The target is a bacteriocin immunity protein.

Target sequence: MKKTEEINQIIVELYDLILNKEVKERERVSLIEAKNKLEKQEYFPRVMKDLEYQLRPLAIKSQLTPPVAAFYLKISTIGRFEQELGRGLASTPIAFGPFFQ

Starting nanobody sequence: EVQLVESGGGVVQPGGSLRLSCAASGFTFRFSGMYWYRQAAGIERELIASISTSGNTNYVDSVKGRFTISRDNSENTMYLQMNSLRAEDTGLYYCAARTLDELNRLVDYWGQGTLVTVSS

Structure prediction before any mutation:
């Protein structure tokens, strides 16, 4: 079961991006949609995957606004991280961050 | 009705301290970006400090290390702790908020300001 605190933190981060005037309208529309889905308690990993998919065309062209680009990398990590934890035997503390090495 | 009400301004000697408060109502405070602006006589209003919904803070160089912005979401209140005050800190201090309205549109709200006078 997904922790409510983690989801609430993501919603707060979505608000930070949405309220940033430098964020492109194309990005803001997708971020607002994800925020609304999470507030309606839709399945968290699916909402994050859908958001990643919607932002991917800008990501591929390196056209994401910098704070949205950082968030994009984070949500890709969240999706894989949660799938692995759901199958694991023990919880291991793992800091969120960029997965590029 | 949206309200932002500043308080805590006053007259203080150089080197003194003041704590400003901004009480908010009529919008979802915890999902709003909060800002302090300052306006000296004859000068345009300038942003001096901000605190995001996630608690990230930013300051202009002239106040770094002297001013601390904070928020208490349970009380719908933002604060500005001002230490080591200088004459150039004299001015009208405004609280501002950025949020989404019911139609998911970006809106800004402003308080009326509180006067800070730093003089010997």
């Amino acid at each position: 079961m997904k922790k409510t605190e983690e989801i609430n933190q993501i919603i707060v981060e979505l608000y930070d991006l949405i309220l940033n005037k430098e964020v492109k309208e194309r990005e803001r529309v997708s971020l607002i949609e994800a925020k609304n889905k999470l507030e309606k308690q839709e399945y968290f990993p699916r909402v994050m995957k859908d958001l990643e998919y919607q932002l991917r065309p800008l990501a591929i062209k390196s056209q994401l606004t910098p704070p949205v680009a950082a968030f994009y990398l984070k949500i890709s990590t969240i999706g894989r991280f949660e799938q692995e934890l759901g199958r694991g035997l023990a919880s291991t503390p793992i800091a969120f961050g960029p997965f590029f090495q | 009705e949206v309200q932002l009400v500043e308080s805590g301004g006053g007259v203080v000697q150089p080197g003194g301290s003041l704590r400003l408060s901004c009480a908010a109502s009529g919008f979802t405070f915890r999902f709003s970006g909060m800002y302090w602006y300052r306006q000296a006589a004859g000068i345009e209003r300038e942003l001096i400090a901000s605190i995001s919904t996630s608690g990230n803070t930013n300051y202009v160089d002239s106040v770094k290390g002297r001013f601390t912005i904070s928020r208490d979401n349970s009380e719908n209140t933002m604060y500005l702790q001002m230490n080591s005050l200088r004459a150039e800190d004299t001015g009208l201090y405004y609280c501002a908020a950025r949020t989404l309205d019911e139609l998911n549109r970006l809106v800004d709200y402003w308080g009326q300001g509180t006067l800070v006078t730093v003089s010997s």

Every structure and binding outcome here is a computed prediction, and nothing has been measured.

## Variant 1: F31L

The binder's F31 (numbered sequentially along the chain) sits in CDR1 and rests against the target's I11 and Y15. Is binding tighter or looser after F31L?

Neither, really, by prediction. Leucine keeps Y15 but lets go of I11, and a salt bridge between binder D108 and target K21 also disappears. These contacts seem to count for little, and the starting design remains the current lead.

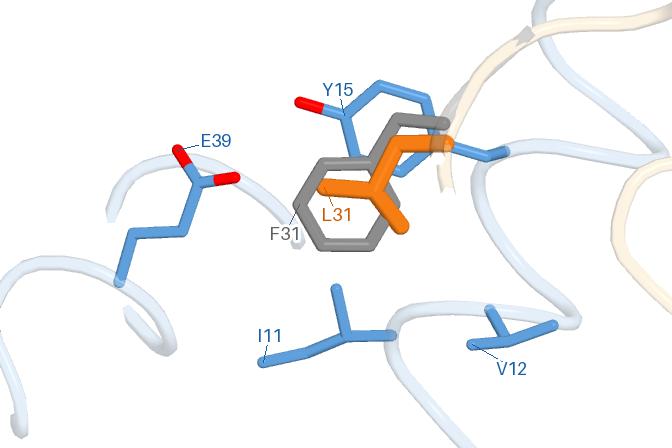
F31L beside target I11, V12, Y15 and E39, with the old side chain gray, the new one orange and target residues blue. Here and below, any dashes link polar atoms that lie close in one sampled model; the text follows the consensus of the predictions, so the two can differ.

## Variant 2: N104D

In CDR3, the binder's N104 leans on I32 in a target helix. Would you expect N104D to help the binder engage?

Yes, it is predicted to help. Aspartate keeps the I32 contact and adds a salt bridge to target K35 and a hydrogen bond to target N36. Nearby, binder L100 trades target Y15 for I32. The likely benefit is a negative charge beside the lysine with almost no change in shape. N104D is carried forward.

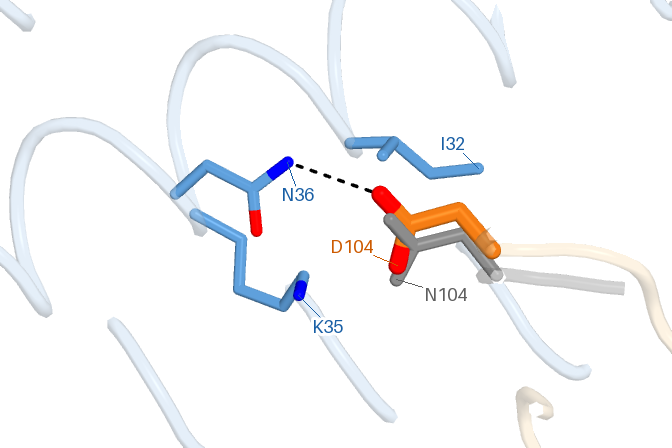
N104D with target I32, K35 and N36.

## Variant 3: F31L

With D104 in place, the binder's F31 still touches target I11 and Y15. What consequence does F31L have for binding now?

Essentially none is predicted. Leucine again touches only Y15, a target residue that binder L100 also regains. A smaller hydrophobic side chain appears sufficient here but offers no advantage, so the current lead keeps F31.

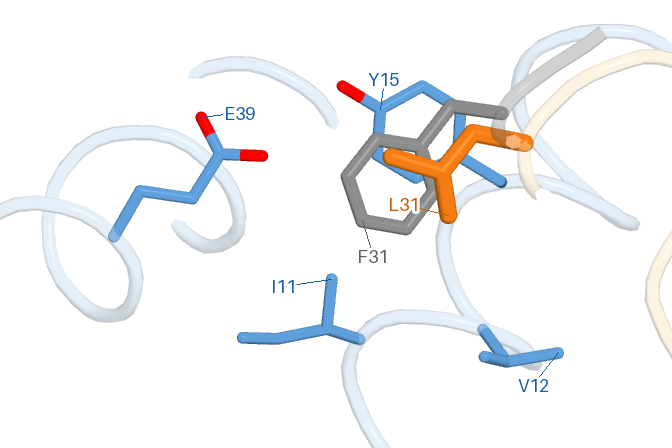
F31L near target I11, V12, Y15 and E39.

## Variant 4: L100F

The binder's L100, in CDR3, nestles among target I18, I32 and K35. Is L100F tolerated without loss of affinity?

No, predicted affinity falls sharply. The binder can no longer be placed reliably on the target, so there are no new contacts to read. Phenylalanine is also hydrophobic, but its larger, rigid ring may not fit the space that leucine fills. The swap is dropped.

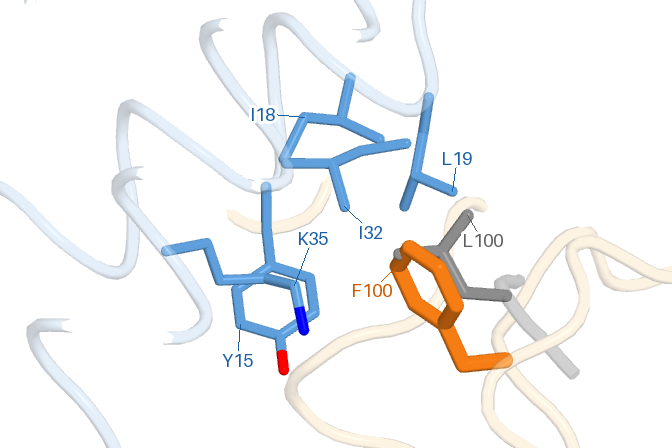
L100F among target Y15, I18, L19, I32 and K35.

## Variant 5: R98Q/D104N

Both swaps lie in CDR3. Binder R98 touches target L19 and the similarly charged K21, while binder D104 engages target I32, K35 and N36. What is the net effect of R98Q/D104N on binding?

A net loss is predicted. Q98 retains only L19. N104 stays against I32, but has a hydrogen bond to K35 in place of the salt bridge and loses N36. Binder L100 shifts from target I32 back to Y15. Undoing N104D probably explains the loss, although R98Q is not tested alone. Neither swap is kept.

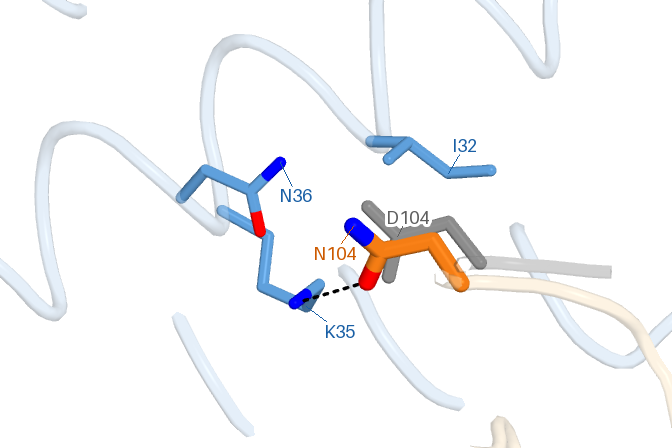
D104N with target I32, K35 and N36.

## Variant 6: F31R

This swap puts a positive charge in CDR1, where binder F31 meets target I11 and Y15. Tighter or looser binding after F31R?

Predicted binding is about the same. Arginine lies against Y15 and gives up I11, just as leucine does. The position seems able to meet the tyrosine with quite different side chains. The current lead is unchanged.

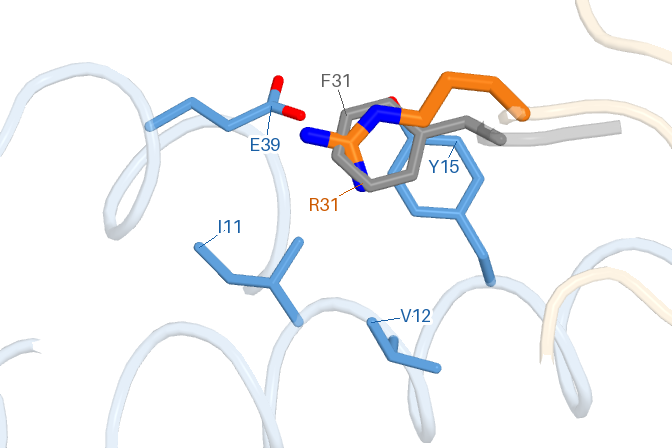
F31R beside target I11, V12, Y15 and E39.

## Variant 7: L100Y

Back in CDR3, binder L100 contacts target I18, I32 and K35. Would you expect L100Y to help engagement?

No, it is predicted to hinder engagement severely, and no trustworthy bound arrangement emerges. Tyrosine fares like phenylalanine, which suggests that the trouble lies in their shared bulky ring more than in the hydroxyl. Leucine stays.

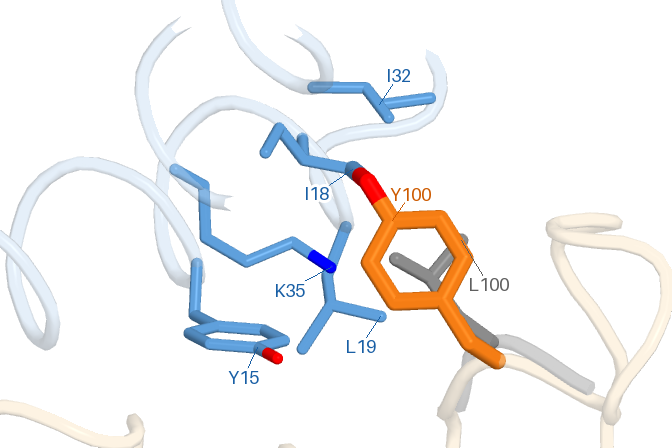
L100Y among target Y15, I18, L19, I32 and K35.

## Variant 8: S54G/D104G

In CDR2, binder S54 hydrogen-bonds to target D16 through both backbone and side chain. In CDR3, binder D104 holds target I32, K35 and N36. What does S54G/D104G do to binding?

Modelled binding becomes much weaker. G54 keeps only the backbone bond to D16, G104 makes no lasting contact, and binder L100 loses target I32. Removing polar interactions from both loops is the likely cause, and glycine may also loosen the loops. The cost cannot be divided between the swaps, and both are discarded.

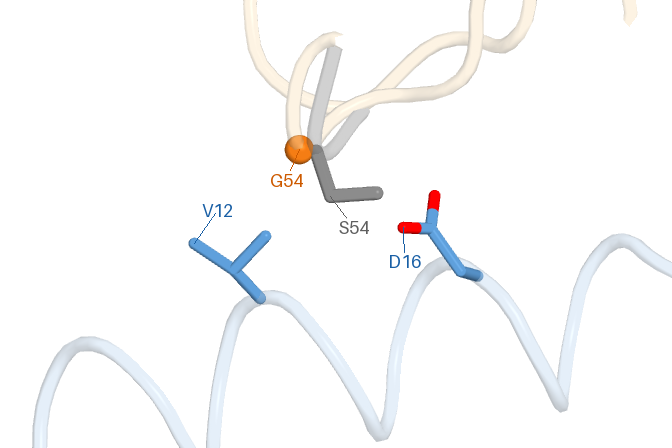
S54G with target V12 and D16.

## Variant 9: T53V

The binder's T53, in CDR2, touches target Y15 and hydrogen-bonds to target D16 and to the backbone of target V12. Its own backbone also bonds to D16. Is T53V tolerated without loss of affinity?

Yes, and predicted affinity even improves greatly. Valine gives up the side-chain hydrogen bonds, sits against V12 and Y15, and preserves the backbone bond to D16. Meanwhile, binder S52 gains a hydrogen bond to D16.

Valine resembles threonine in shape, with a methyl replacing the hydroxyl. It probably suits this largely nonpolar patch because burying a hydroxyl means stripping away water, a cost that hydrogen bonds do not always repay. T53V joins N104D in the current lead.

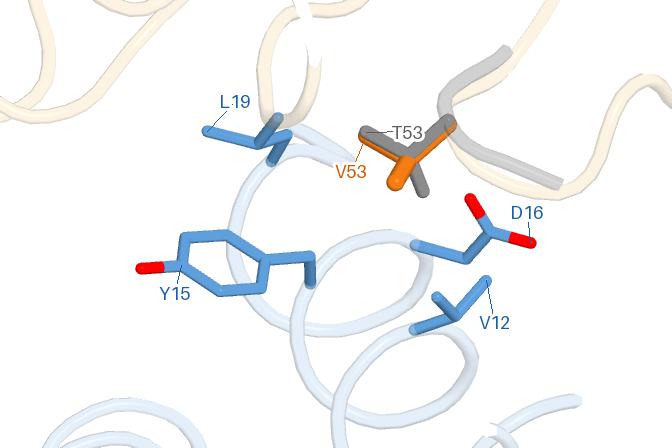
T53V with target V12, Y15, D16 and L19.

## Variant 10: F31L/S52H

Binder F31 rests on target I11 and Y15, and binder S52, in CDR2, now hydrogen-bonds to target D16. What is the net effect of F31L/S52H?

No net effect on binding is predicted. L31 keeps only Y15, and H52 touches D16 without the hydrogen bond. Since F31L alone is neutral in earlier variants, the serine's bond seems replaceable too. Neither swap is adopted.

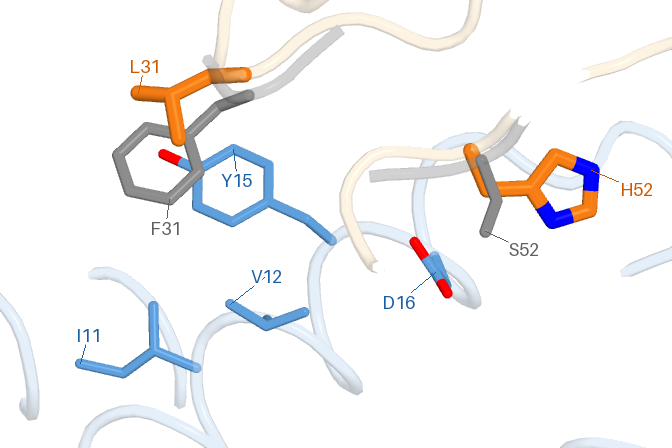
F31L/S52H near target I11, V12, Y15 and D16.

## Variant 11: S52K/N56I

Within CDR2, binder S52 hydrogen-bonds to target D16, while binder N56 only grazes it. Tighter or looser binding after S52K/N56I?

Tighter, according to the prediction. K52 lies against D16, and I56 has no persistent contact with the target. A positive lysine near the aspartate is plausibly favorable, but no salt bridge appears, and neither swap is tested alone. The contacts therefore leave the source of the gain uncertain. Both swaps enter the current lead.

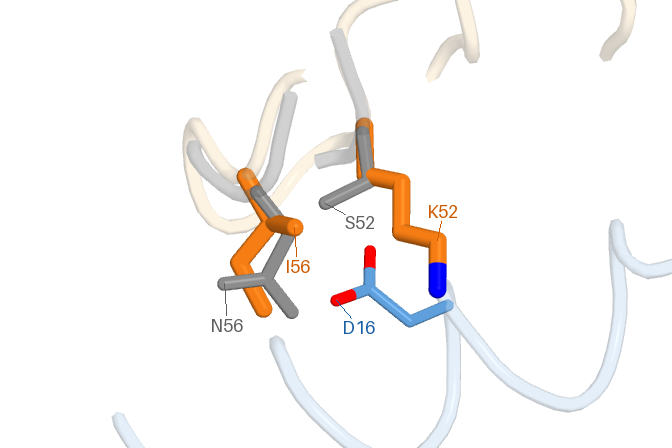
S52K/N56I with target D16.

## Variant 12: F31Q/G33M

In the current lead's CDR1, F31 touches only target Y15, and G33 just brushes target L19. Would you expect F31Q/G33M to help the binder engage?

No, predicted engagement seems unaffected. Q31 rests on Y15 and hydrogen-bonds to it, M33 still hardly meets L19, and binder L106 picks up target R28. The new hydrogen bond may merely replace one with water. The current lead stands.

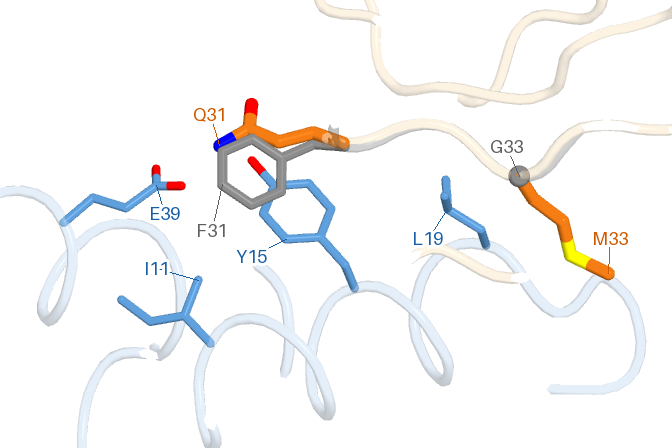
F31Q/G33M near target I11, Y15, L19 and E39.

## Variant 13: F31L/G33A

The same binder positions change here: F31, against target Y15, and G33, at the fringe of target L19. What consequence does F31L/G33A have for binding?

Computed binding is practically unchanged. L31 keeps Y15, A33 now makes real contact with L19, and binder L106 again reaches target R28. The added contact is perhaps too small to matter, and the swaps are left behind.

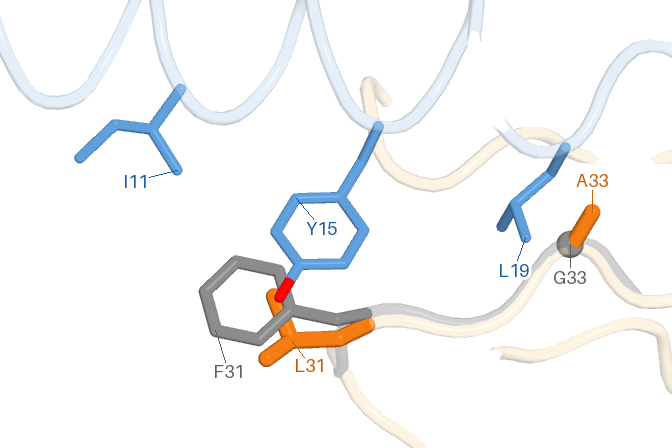
F31L/G33A near target I11, Y15 and L19.

## Variant 14: R98G/T99D

In CDR3, binder R98 lies along target L19 and K21, while its neighbor T99 only skims L19. Is R98G/T99D tolerated without loss of affinity?

No, a large loss is predicted, and the binder has no dependable placement. Glycine removes the side chain covering L19 and K21 and may make the loop floppier, while aspartate brings a charge near a hydrophobic residue. Either or both could be responsible, and neither is kept.

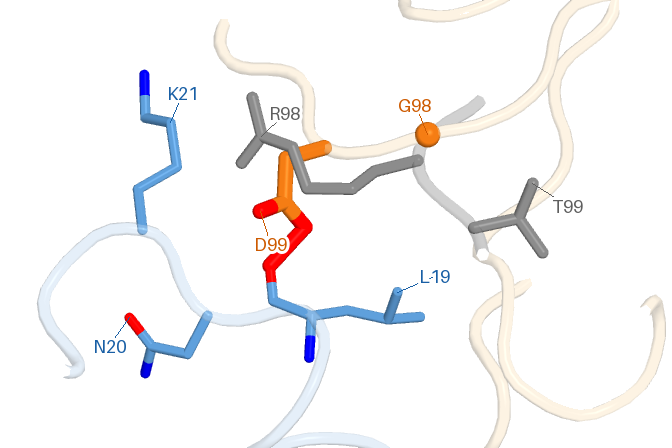
R98G/T99D with target L19, N20 and K21.

## Variant 15: R98F

This swap replaces binder R98, which contacts target L19 and K21, with an uncharged aromatic residue. What is the net effect of R98F on binding?

There is no net change in the prediction. F98 touches the same target residues, while binder L106 trades target L19 for R28. Arginine's charge thus appears dispensable, though the current lead retains R98.

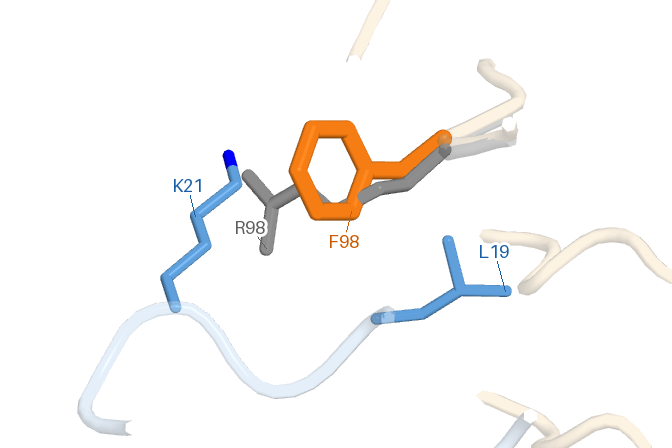
R98F beside target L19 and K21.

## Variant 16: R98V

Here a short, branched side chain replaces the binder's long R98, which spans target L19 and K21. Tighter or looser binding after R98V?

Neither is predicted. Valine still reaches both target residues. With arginine, phenylalanine and valine performing alike, modest nonpolar contact may be all this position needs. The swap is not carried forward.

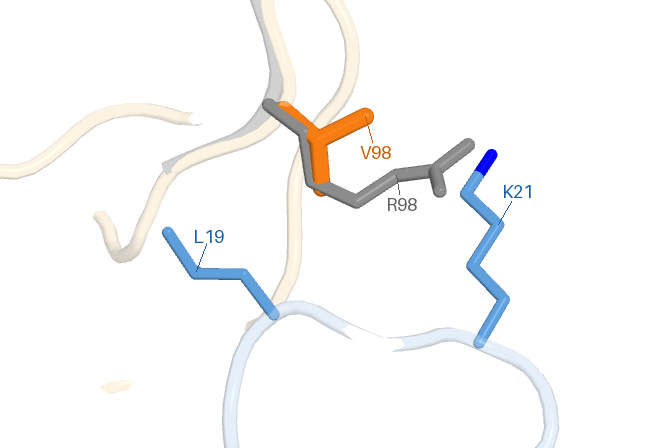
R98V beside target L19 and K21.

## What the target wants from a binder

The best design overall carries S52K/T53V/N56I/N104D. It is predicted to bind far better than the starting nanobody, and its interface is modelled with confidence.

Final sequence: EVQLVESGGGVVQPGGSLRLSCAASGFTFRFSGMYWYRQAAGIERELIASIKVSGITNYVDSVKGRFTISRDNSENTMYLQMNSLRAEDTGLYYCAARTLDELDRLVDYWGQGTLVTVSS

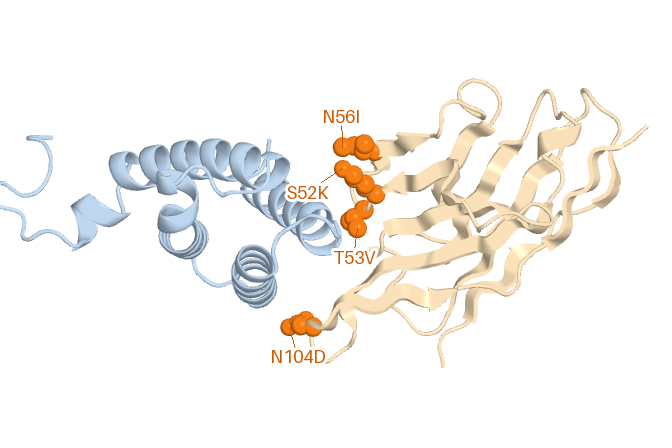
The final complex, with the target pale blue, the binder pale orange and the side chains changed by S52K/T53V/N56I/N104D as orange spheres.

In the binder's CDR2, the predictions favor a compact hydrophobic valine at 53 against target V12 and Y15. Target D16 is held by the backbones of binder V53 and S54 and by the serine's hydroxyl. Binder K52 and I56 are favored as a pair, with the lysine beside that aspartate.

In CDR3, they favor leucine at 100 against target I18 and I32, and a negative aspartate at 104 to meet target K35 and N36. Binder L106 adds hydrophobic contact with target L19. Binder position 98 accepts varied side chains that reach target L19 and K21. In CDR1, position 31 is similarly permissive beside target Y15, and the variants that enlarge position 33 bring no gain.

The predictions argue against aromatic rings at binder position 100 and against giving up the charge at 104. They also strongly disfavor S54G/D104G and R98G/T99D, both of which strip contacting side chains down to glycine.